# Minibinder variants against an IraD/Gp25-like domain-containing protein

The starting design is a 93-residue minibinder that lays its first three strands against a helix and neighboring strand of the target, an IraD/Gp25-like domain-containing protein. All structures and binding outcomes here are predicted, not measured.

Target: MKTNSIFWQPALQHPGDLVEGAADIAQSIFIILRTPRGSDPHRPEFGSDLHRYLDYPIDRAIPHVVRESVEAIKRWEPRCKLLGVKPTVDGEHLTLRVQWRTVAGVEQQTELVWR

Starting design: SGNIKAQWQLDKDDPNILYVVLNKRYKDKDGNEMIKVSAWIFEKGFPPIEKIAIRPASEFKGLADRVELIKKDGNIYVRNYFKDGSYVIVRAQ

Here is the predicted structure of the unmutated complex.
């Protein structure tokens, strides 16, 4: 399986109010973290530098991955208050658990398999 | 495996400084169980700095449930809290 991604969301659906709510923000966070900065010629600053750490040993990658995730989400998804970025290591795989809160104060969690 | 835990914290006084505290359980070359506590310091415009404390795992009750980074008199300390409410403080250098 390419990328070993197991977390798919049908985020392109628009069932009315969900696009403006938590599902839209979760999709935005996912896109921010998975879009390499510079890869979109219309938005060259958009995304994250997470890809720069793919070749690091996992324990050396983690501090950079956490720092970059925090900075990219804070920069590009202002509708949420970021509460935490928690890595979970399973062998060579790293899953990021992003904890955040809506403007209304509802706590949410978005998971992303980074590598 | 649950051998690594990381948490982040903004500097209380300077919003341009972010800390990432990484706790890693490992066996050294002699087979001793150790805990490495790394305080990574990220400041815009500067290379990141890692300050480290390495202690026998027996001083810990597993990987800390949560951590608190303490900056005092130019030194970095990490208070490692365990589920039973106890903690251990290490100086990262």
């Amino acid at each position: 399986m390419k990328t070993n991604s197991i977390f798919w969301q049908p985020a392109l659906q628009h069932p009315g109010d969900l696009v403006e709510g938590a599902a839209d923000i979760a999709q935005s966070i996912f896109i921010i973290l998975r879009t390499p900065r510079g890869s979109d010629p219309h938005r060259p600053e958009f995304g994250s530098d997470l890809h720069r750490y793919l070749d690091y040993p996992i324990d050396r990658a983690i501090p950079h991955v956490v720092r970059e995730s925090v900075e990219a989400i804070k920069r590009w998804e202002p509708r949420c208050k970021l509460l935490g970025v928690k890595p979970t290591v399973d062998g060579e795989h790293l899953t990021l658990r992003v904890q955040w809160r809506t403007v209304a104060g509802v706590e949410q969690q978005t998971e992303l398999v980074w590598r | 495996s649950g051998n690594i835990k990381a948490q982040w914290q903004l500097d209380k006084d300077d919003p341009n400084i972010l800390y990432v505290v990484l706790n890693k359980r490992y066996k050294d070359k002699d087979g001793n169980e150790m805990i490495k506590v790394s305080a990574w310091i990220f400041e815009k415009g500067f290379p990141p700095i890692e300050k480290i404390a390495i202690r026998p795992a027996s001083e810990f009750k597993g990987l800390a449930d949560r951590v608190e980074l303490i900056k005092k008199d130019g030194n970095i300390y990490v208070r490692n809290y365990f589920k039973d409410g106890s903690y251990v403080i290490v100086r990262a250098q």

On the binder's first strand, I4 rests against target I62, A6 meets target P87, and W8 lies across target V66, V70, L82 and G84. On the second, L18 touches target R67 and V70, V20 covers target P63 and V66, L22 meets target I62, and K24 forms a salt bridge with target D59. From the third, W40 and F42 both reach target P63, with F42 extending to target H64 and R67.

Each mutation is made in the binder's current lead, initially the starting design, and judged against it.

## R55H

The R55H mutant scores about level with the starting design, which remains the current lead. Neither arginine nor histidine makes lasting contact with the target from this fourth-strand position, which probably explains the indifference.

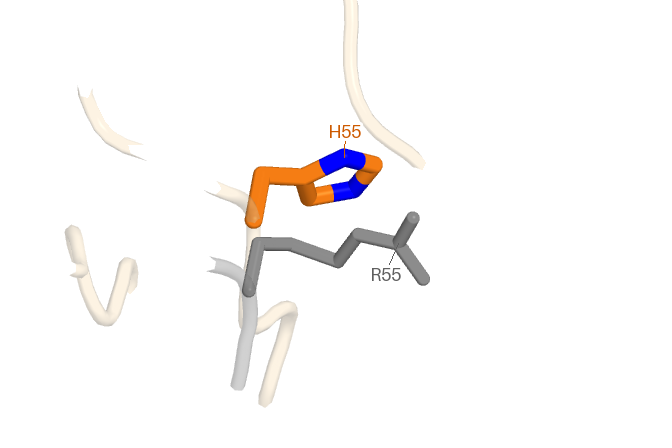
R55H has no target residue near enough to draw; close-ups show the old side chain in gray, the new one in orange and any target residues in blue. Dashes in these pictures mark polar contacts in a single prediction; the discussion ignores those that don't recur across predictions.

## F42K

Predicted binding is far weaker with F42K. Phenylalanine lies against target P63, H64 and R67, whereas the lysine mutant cannot be placed reliably. The likely cost is trading a broad nonpolar ring for a positive charge near target R67.

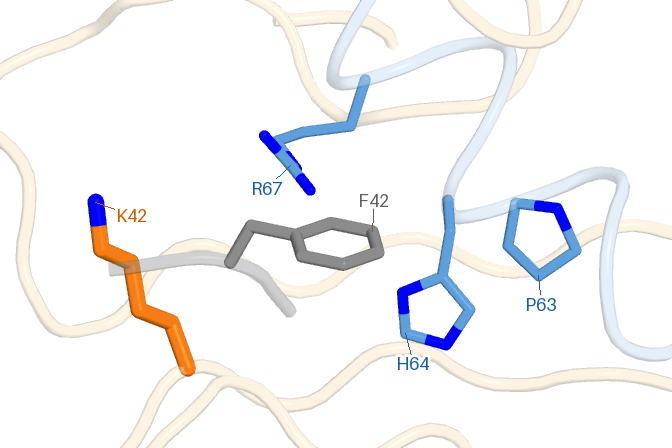
F42K, overlaid on the current lead's pose, with target P63, H64 and R67.

## W40K

W40K makes the design far less likely to bind, by the model. Tryptophan covers target P63, and with lysine no dependable complex emerges. Proline rings pair well with aromatic faces, which a flexible, charged chain presumably cannot imitate.

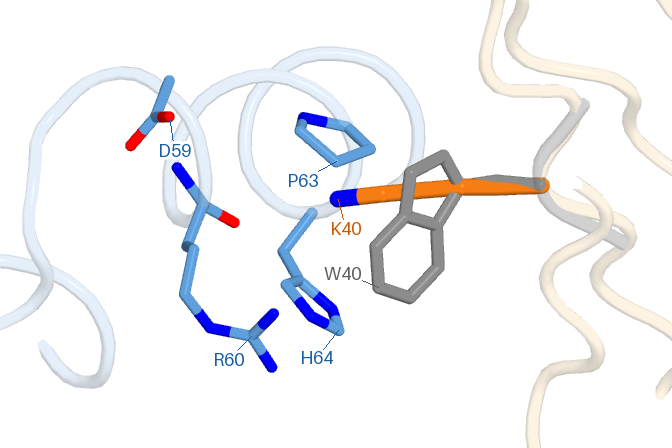
W40K, overlaid on the current lead's pose, with target D59, R60, P63 and H64.

## W8R

The W8R mutant is expected to be a much weaker binder. Its placement is uncertain once the tryptophan spanning target V66, V70, L82 and G84 is gone. That patch is nonpolar and probably offers little to offset burying arginine's charge.

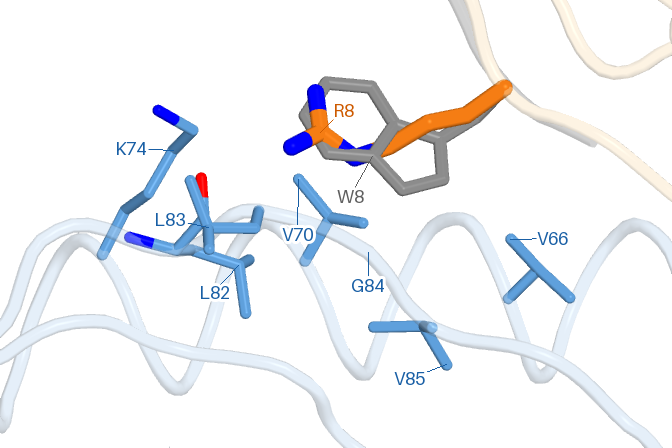
W8R, overlaid on the current lead's pose, with target residues including V66, V70, L82 and G84.

## I4K

I4K scores far below the current lead. Isoleucine makes a hydrophobic contact with target I62, while lysine leaves the binding mode unresolved. This part of the first strand also appears to need a nonpolar side chain.

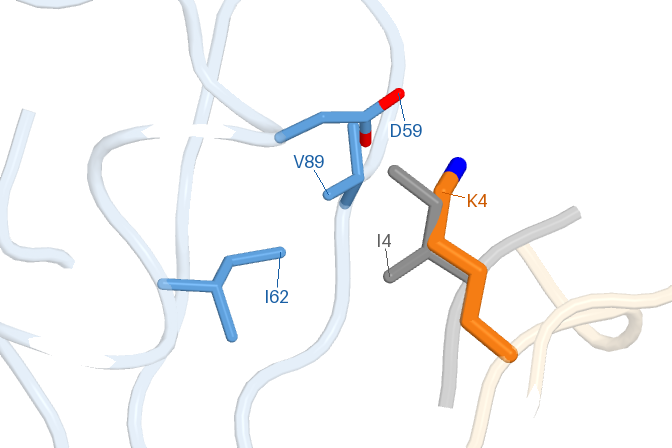
I4K beside target D59, I62 and V89.

## D65E

D65E is computed to be favorable and becomes the current lead. Aspartate on the fifth strand has no consistent target partner, while glutamate just grazes target K86, and binder L22 gains contact with target P63. The longer acid may bring its charge nearer the lysine, though so faint a contact is an uncertain explanation.

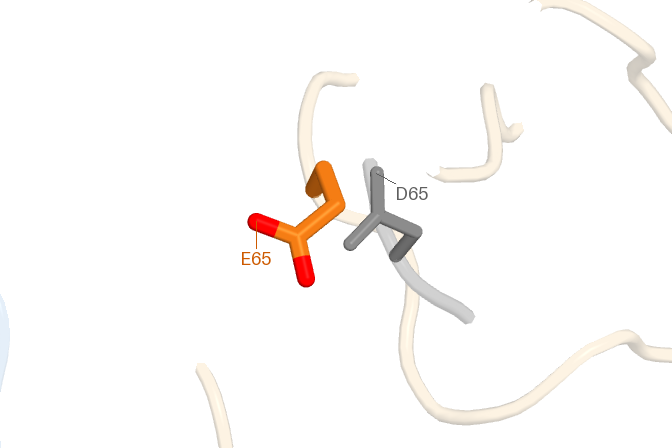
D65E, with no target residue close enough to draw.

## S1R

Predicted binding is essentially unchanged by S1R, and the mutation is not kept. Serine makes a backbone-to-backbone hydrogen bond with target V89, whereas arginine holds no persistent contact. That bond at the binder's tip seems to contribute little.

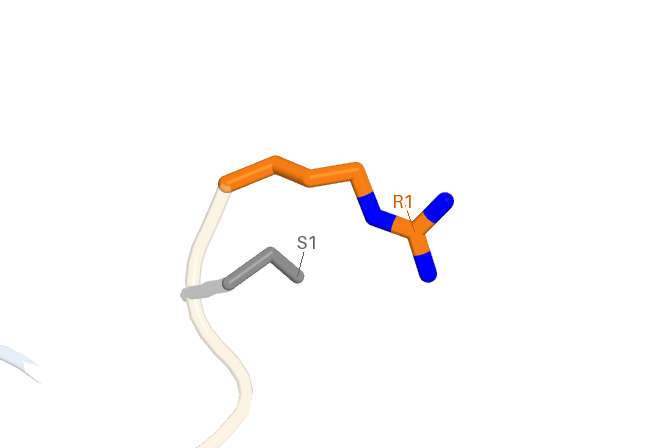
S1R, with the old binder overlaid on the new pose and no target residue within drawing range.

## V20M

With V20M, the design is expected to be a far weaker binder. In the current lead, valine touches target P63, V66 and R67, and methionine loses R67. The first strand also gives up contacts: binder I4 with target I62, A6 with target P87, and W8 with target V70.

Binder W8 gains a hydrogen bond to the backbone of target V85 and binder L22 reaches target D59, but binder K36 approaches the like charge of target R60. The longer side chain appears to disturb the fit across the sheet.

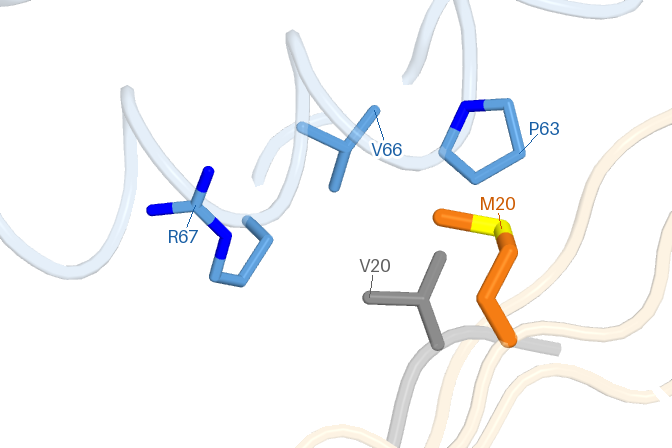
V20M against target P63, V66 and R67.

## L22V

The L22V mutant scores above the current lead and replaces it, carrying D65E along. Valine touches target I62 and P63 just as leucine does, so the contacts do not explain the gain. A compact, beta-branched residue may simply suit the strand better.

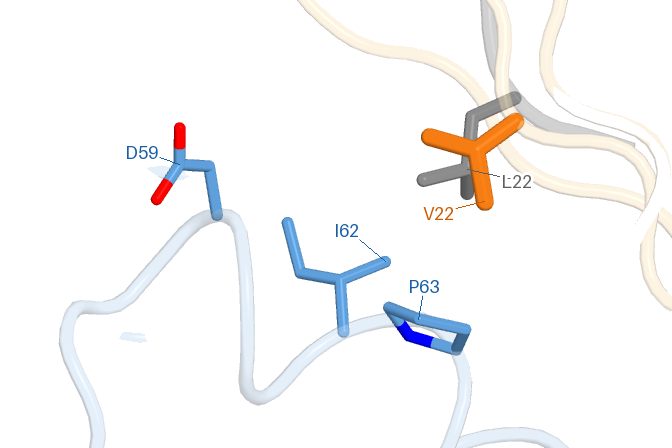
L22V near target D59, I62 and P63.

## V20M on the L22V background

Repeated alongside V22, V20M is computed to be strongly unfavorable. Valine's fit against target P63, V66 and R67 gives way to a complex with no trustworthy arrangement. Shortening the neighbor evidently does not make room for methionine.

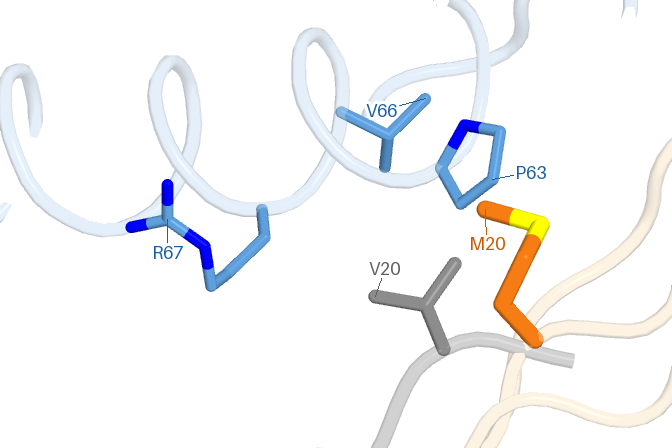
V20M in the L22V background, with target P63, V66 and R67.

## K24Y

K24Y weakens predicted binding. Lysine pairs with target D59, while tyrosine finds no stable partner, and binder K36 ends up near the similarly positive target R60. Losing the salt bridge is the simplest explanation, perhaps compounded by repulsion.

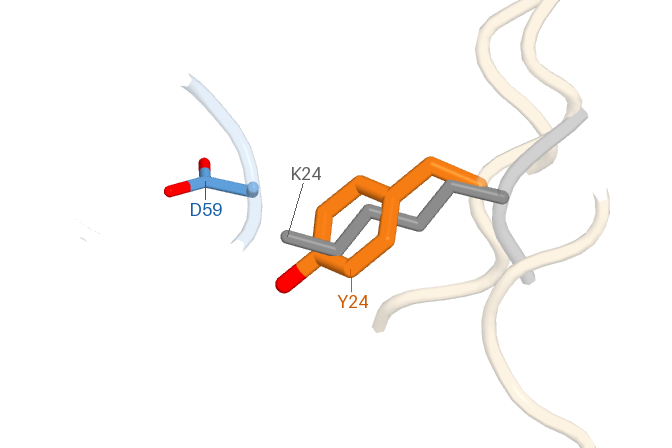
K24Y beside target D59.

## W40F

By the model, the W40F mutant is less likely to bind. Both rings rest on target P63, so no partner is lost, but the smaller one may cover it less fully. The penalty is milder than with lysine, consistent with a preference for a broad aromatic surface.

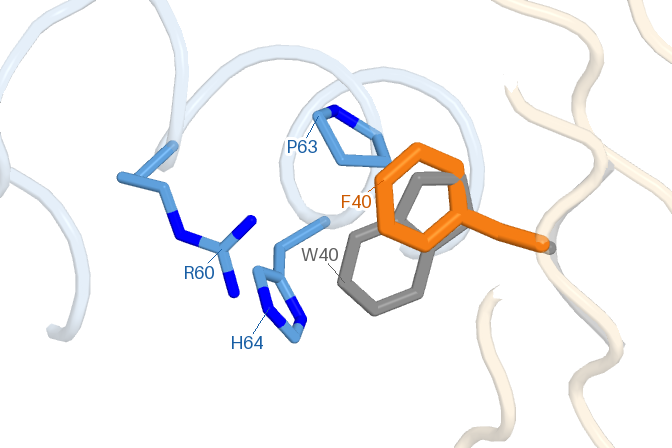
W40F with target R60, P63 and H64.

## A6W

A6W scores far below the current lead. Alanine touches only target P87; tryptophan adds target I62 and K86 and a hydrogen bond to the backbone of target V85, but the binder shifts. Binder I4 leaves target I62, binder W8 leaves target K74, and binder V20 leaves target R67.

Binder K24 and W40 gain packing against target D59 and H64 respectively, while binder K36 nears the positive target R60. The added contacts apparently cannot repay the displacement.

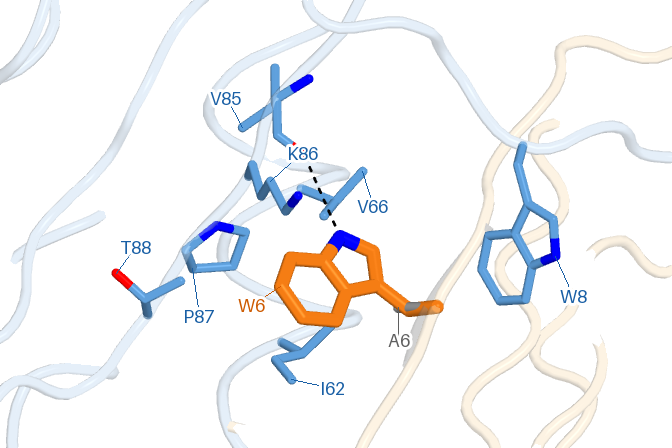
A6W, with the old binder overlaid on the new pose and target residues including I62, V85, K86 and P87.

## A6L

Predicted binding falls sharply with A6L. Where alanine sits against target P87, leucine yields no convincing docked arrangement. Together with the tryptophan result, this suggests room for only a small side chain.

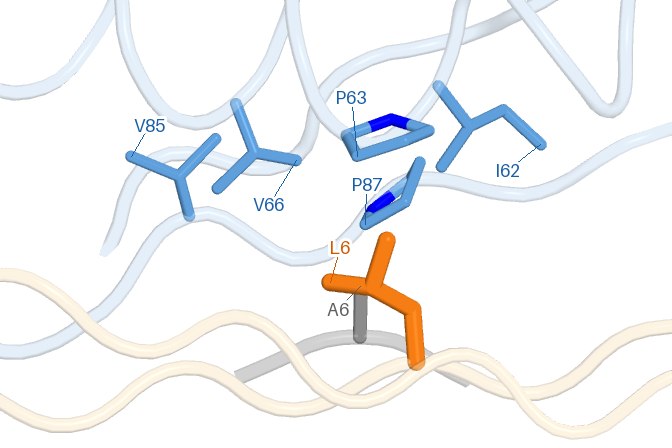
A6L among target I62, P63, V66, V85 and P87.

## V20Y

The V20Y mutant is far less likely to bind, by the model. Valine nestles against target P63, V66 and R67, but with tyrosine the binder has no well-defined position. The ring is probably too large to fit between sheet and helix.

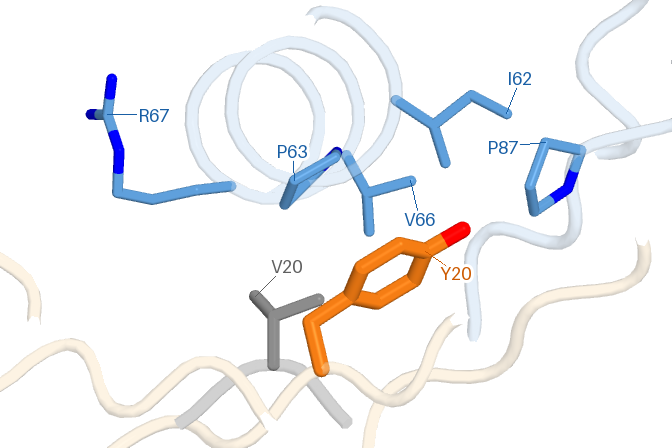
V20Y among target I62, P63, V66, R67 and P87.

## V20L

V20L is computed to be highly unfavorable. Leucine preserves the nonpolar character facing target P63, V66 and R67, yet gives no reliable complex. Since methionine and tyrosine also fare badly, the site seems to require valine's small size or branching pattern.

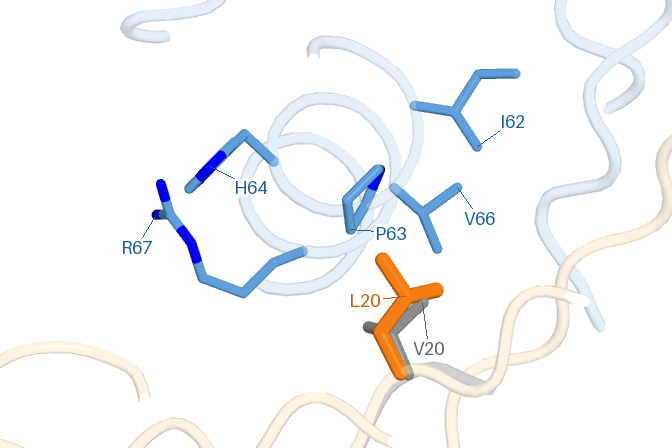
V20L, overlaid on the current lead's pose, with target I62, P63, H64, V66 and R67.

## F42L

The F42L mutant is expected to be a weaker binder. Leucine keeps target P63 and R67 but loses H64. Binder A6 trades target P87 for I62, binder V22 and K24 settle against target D59, and binder I4 and W8 lose target I62 and V66 respectively. Leucine costs less than lysine, suggesting that nonpolar bulk does part of the job and the ring completes it.

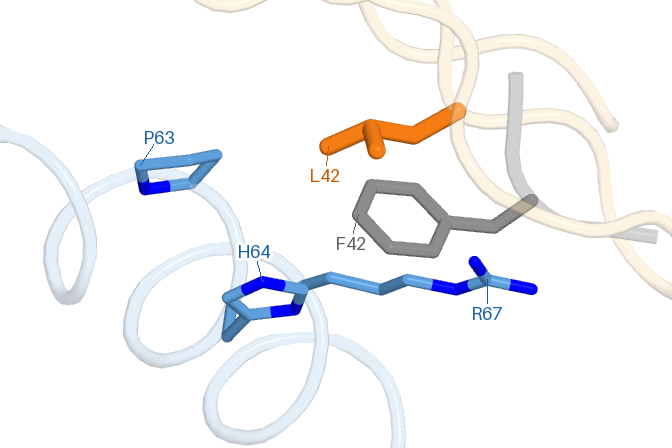
F42L against target P63, H64 and R67.

## L10D

Predicted binding is stronger with L10D, which becomes the current lead. Leucine only brushes target K74, whereas aspartate forms a salt bridge with it. Binder L18 exchanges target V70 for E71, and binder W8 and V22 lose target V66 and I62 respectively. The new charge pair plausibly outweighs the lost packing.

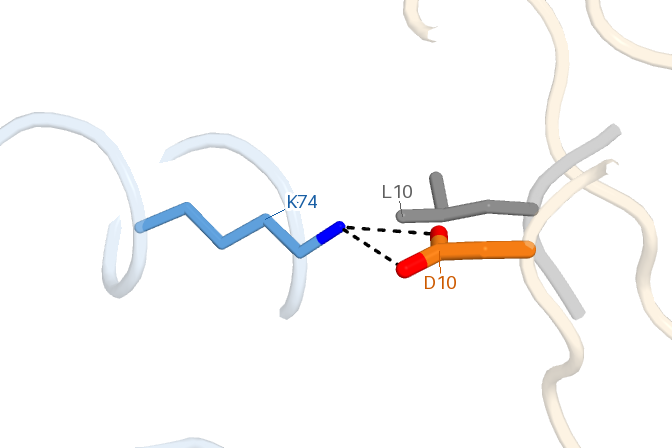
L10D beside target K74.

## The design with L10D, L22V and D65E

The best design overall combines L10D, L22V and D65E. It scores far above the starting design, and its interface is predicted with confidence.

Final design: SGNIKAQWQDDKDDPNILYVVVNKRYKDKDGNEMIKVSAWIFEKGFPPIEKIAIRPASEFKGLAERVELIKKDGNIYVRNYFKDGSYVIVRAQ

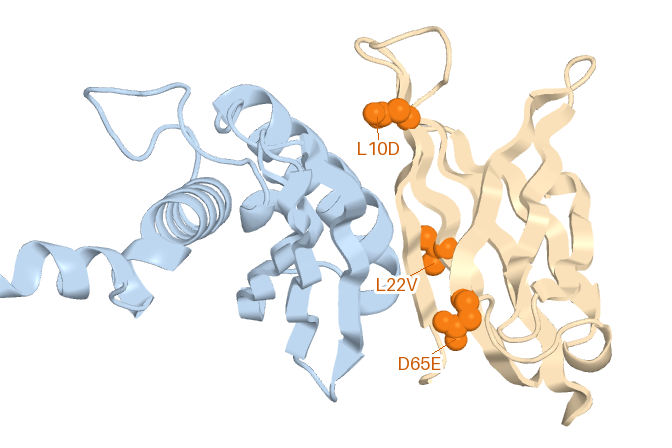
The final complex, with the target in pale blue, the binder in pale orange, and the L10D, L22V and D65E side chains as orange spheres.

## What this target wants from a binder

The predictions favor a nonpolar sheet face laid over the target helix and adjacent strand. Aromatic residues carry much of it: binder W8 on the patch around target V70 and L82, W40 on target P63, and F42 across target P63, H64 and R67. Binder I4 adds hydrophobic contact with target I62 and V89. Positive charge at any of these binder positions is strongly disfavored, and smaller nonpolar residues at 40 and 42 also weaken predicted binding.

Among the large side chains, the model prefers compact ones: alanine at binder position 6 against target P87, and valine at 20 and 22 against the helix. Extra bulk at 6 or 20 is best avoided, even when it adds contacts.

Around this core, the predictions favor complementary charges, with binder K24 facing target D59 and binder D10 facing target K74. Glutamate is preferred to aspartate at binder position 65 for less certain reasons, while the mutations tried at 1 and 55 make little computed difference.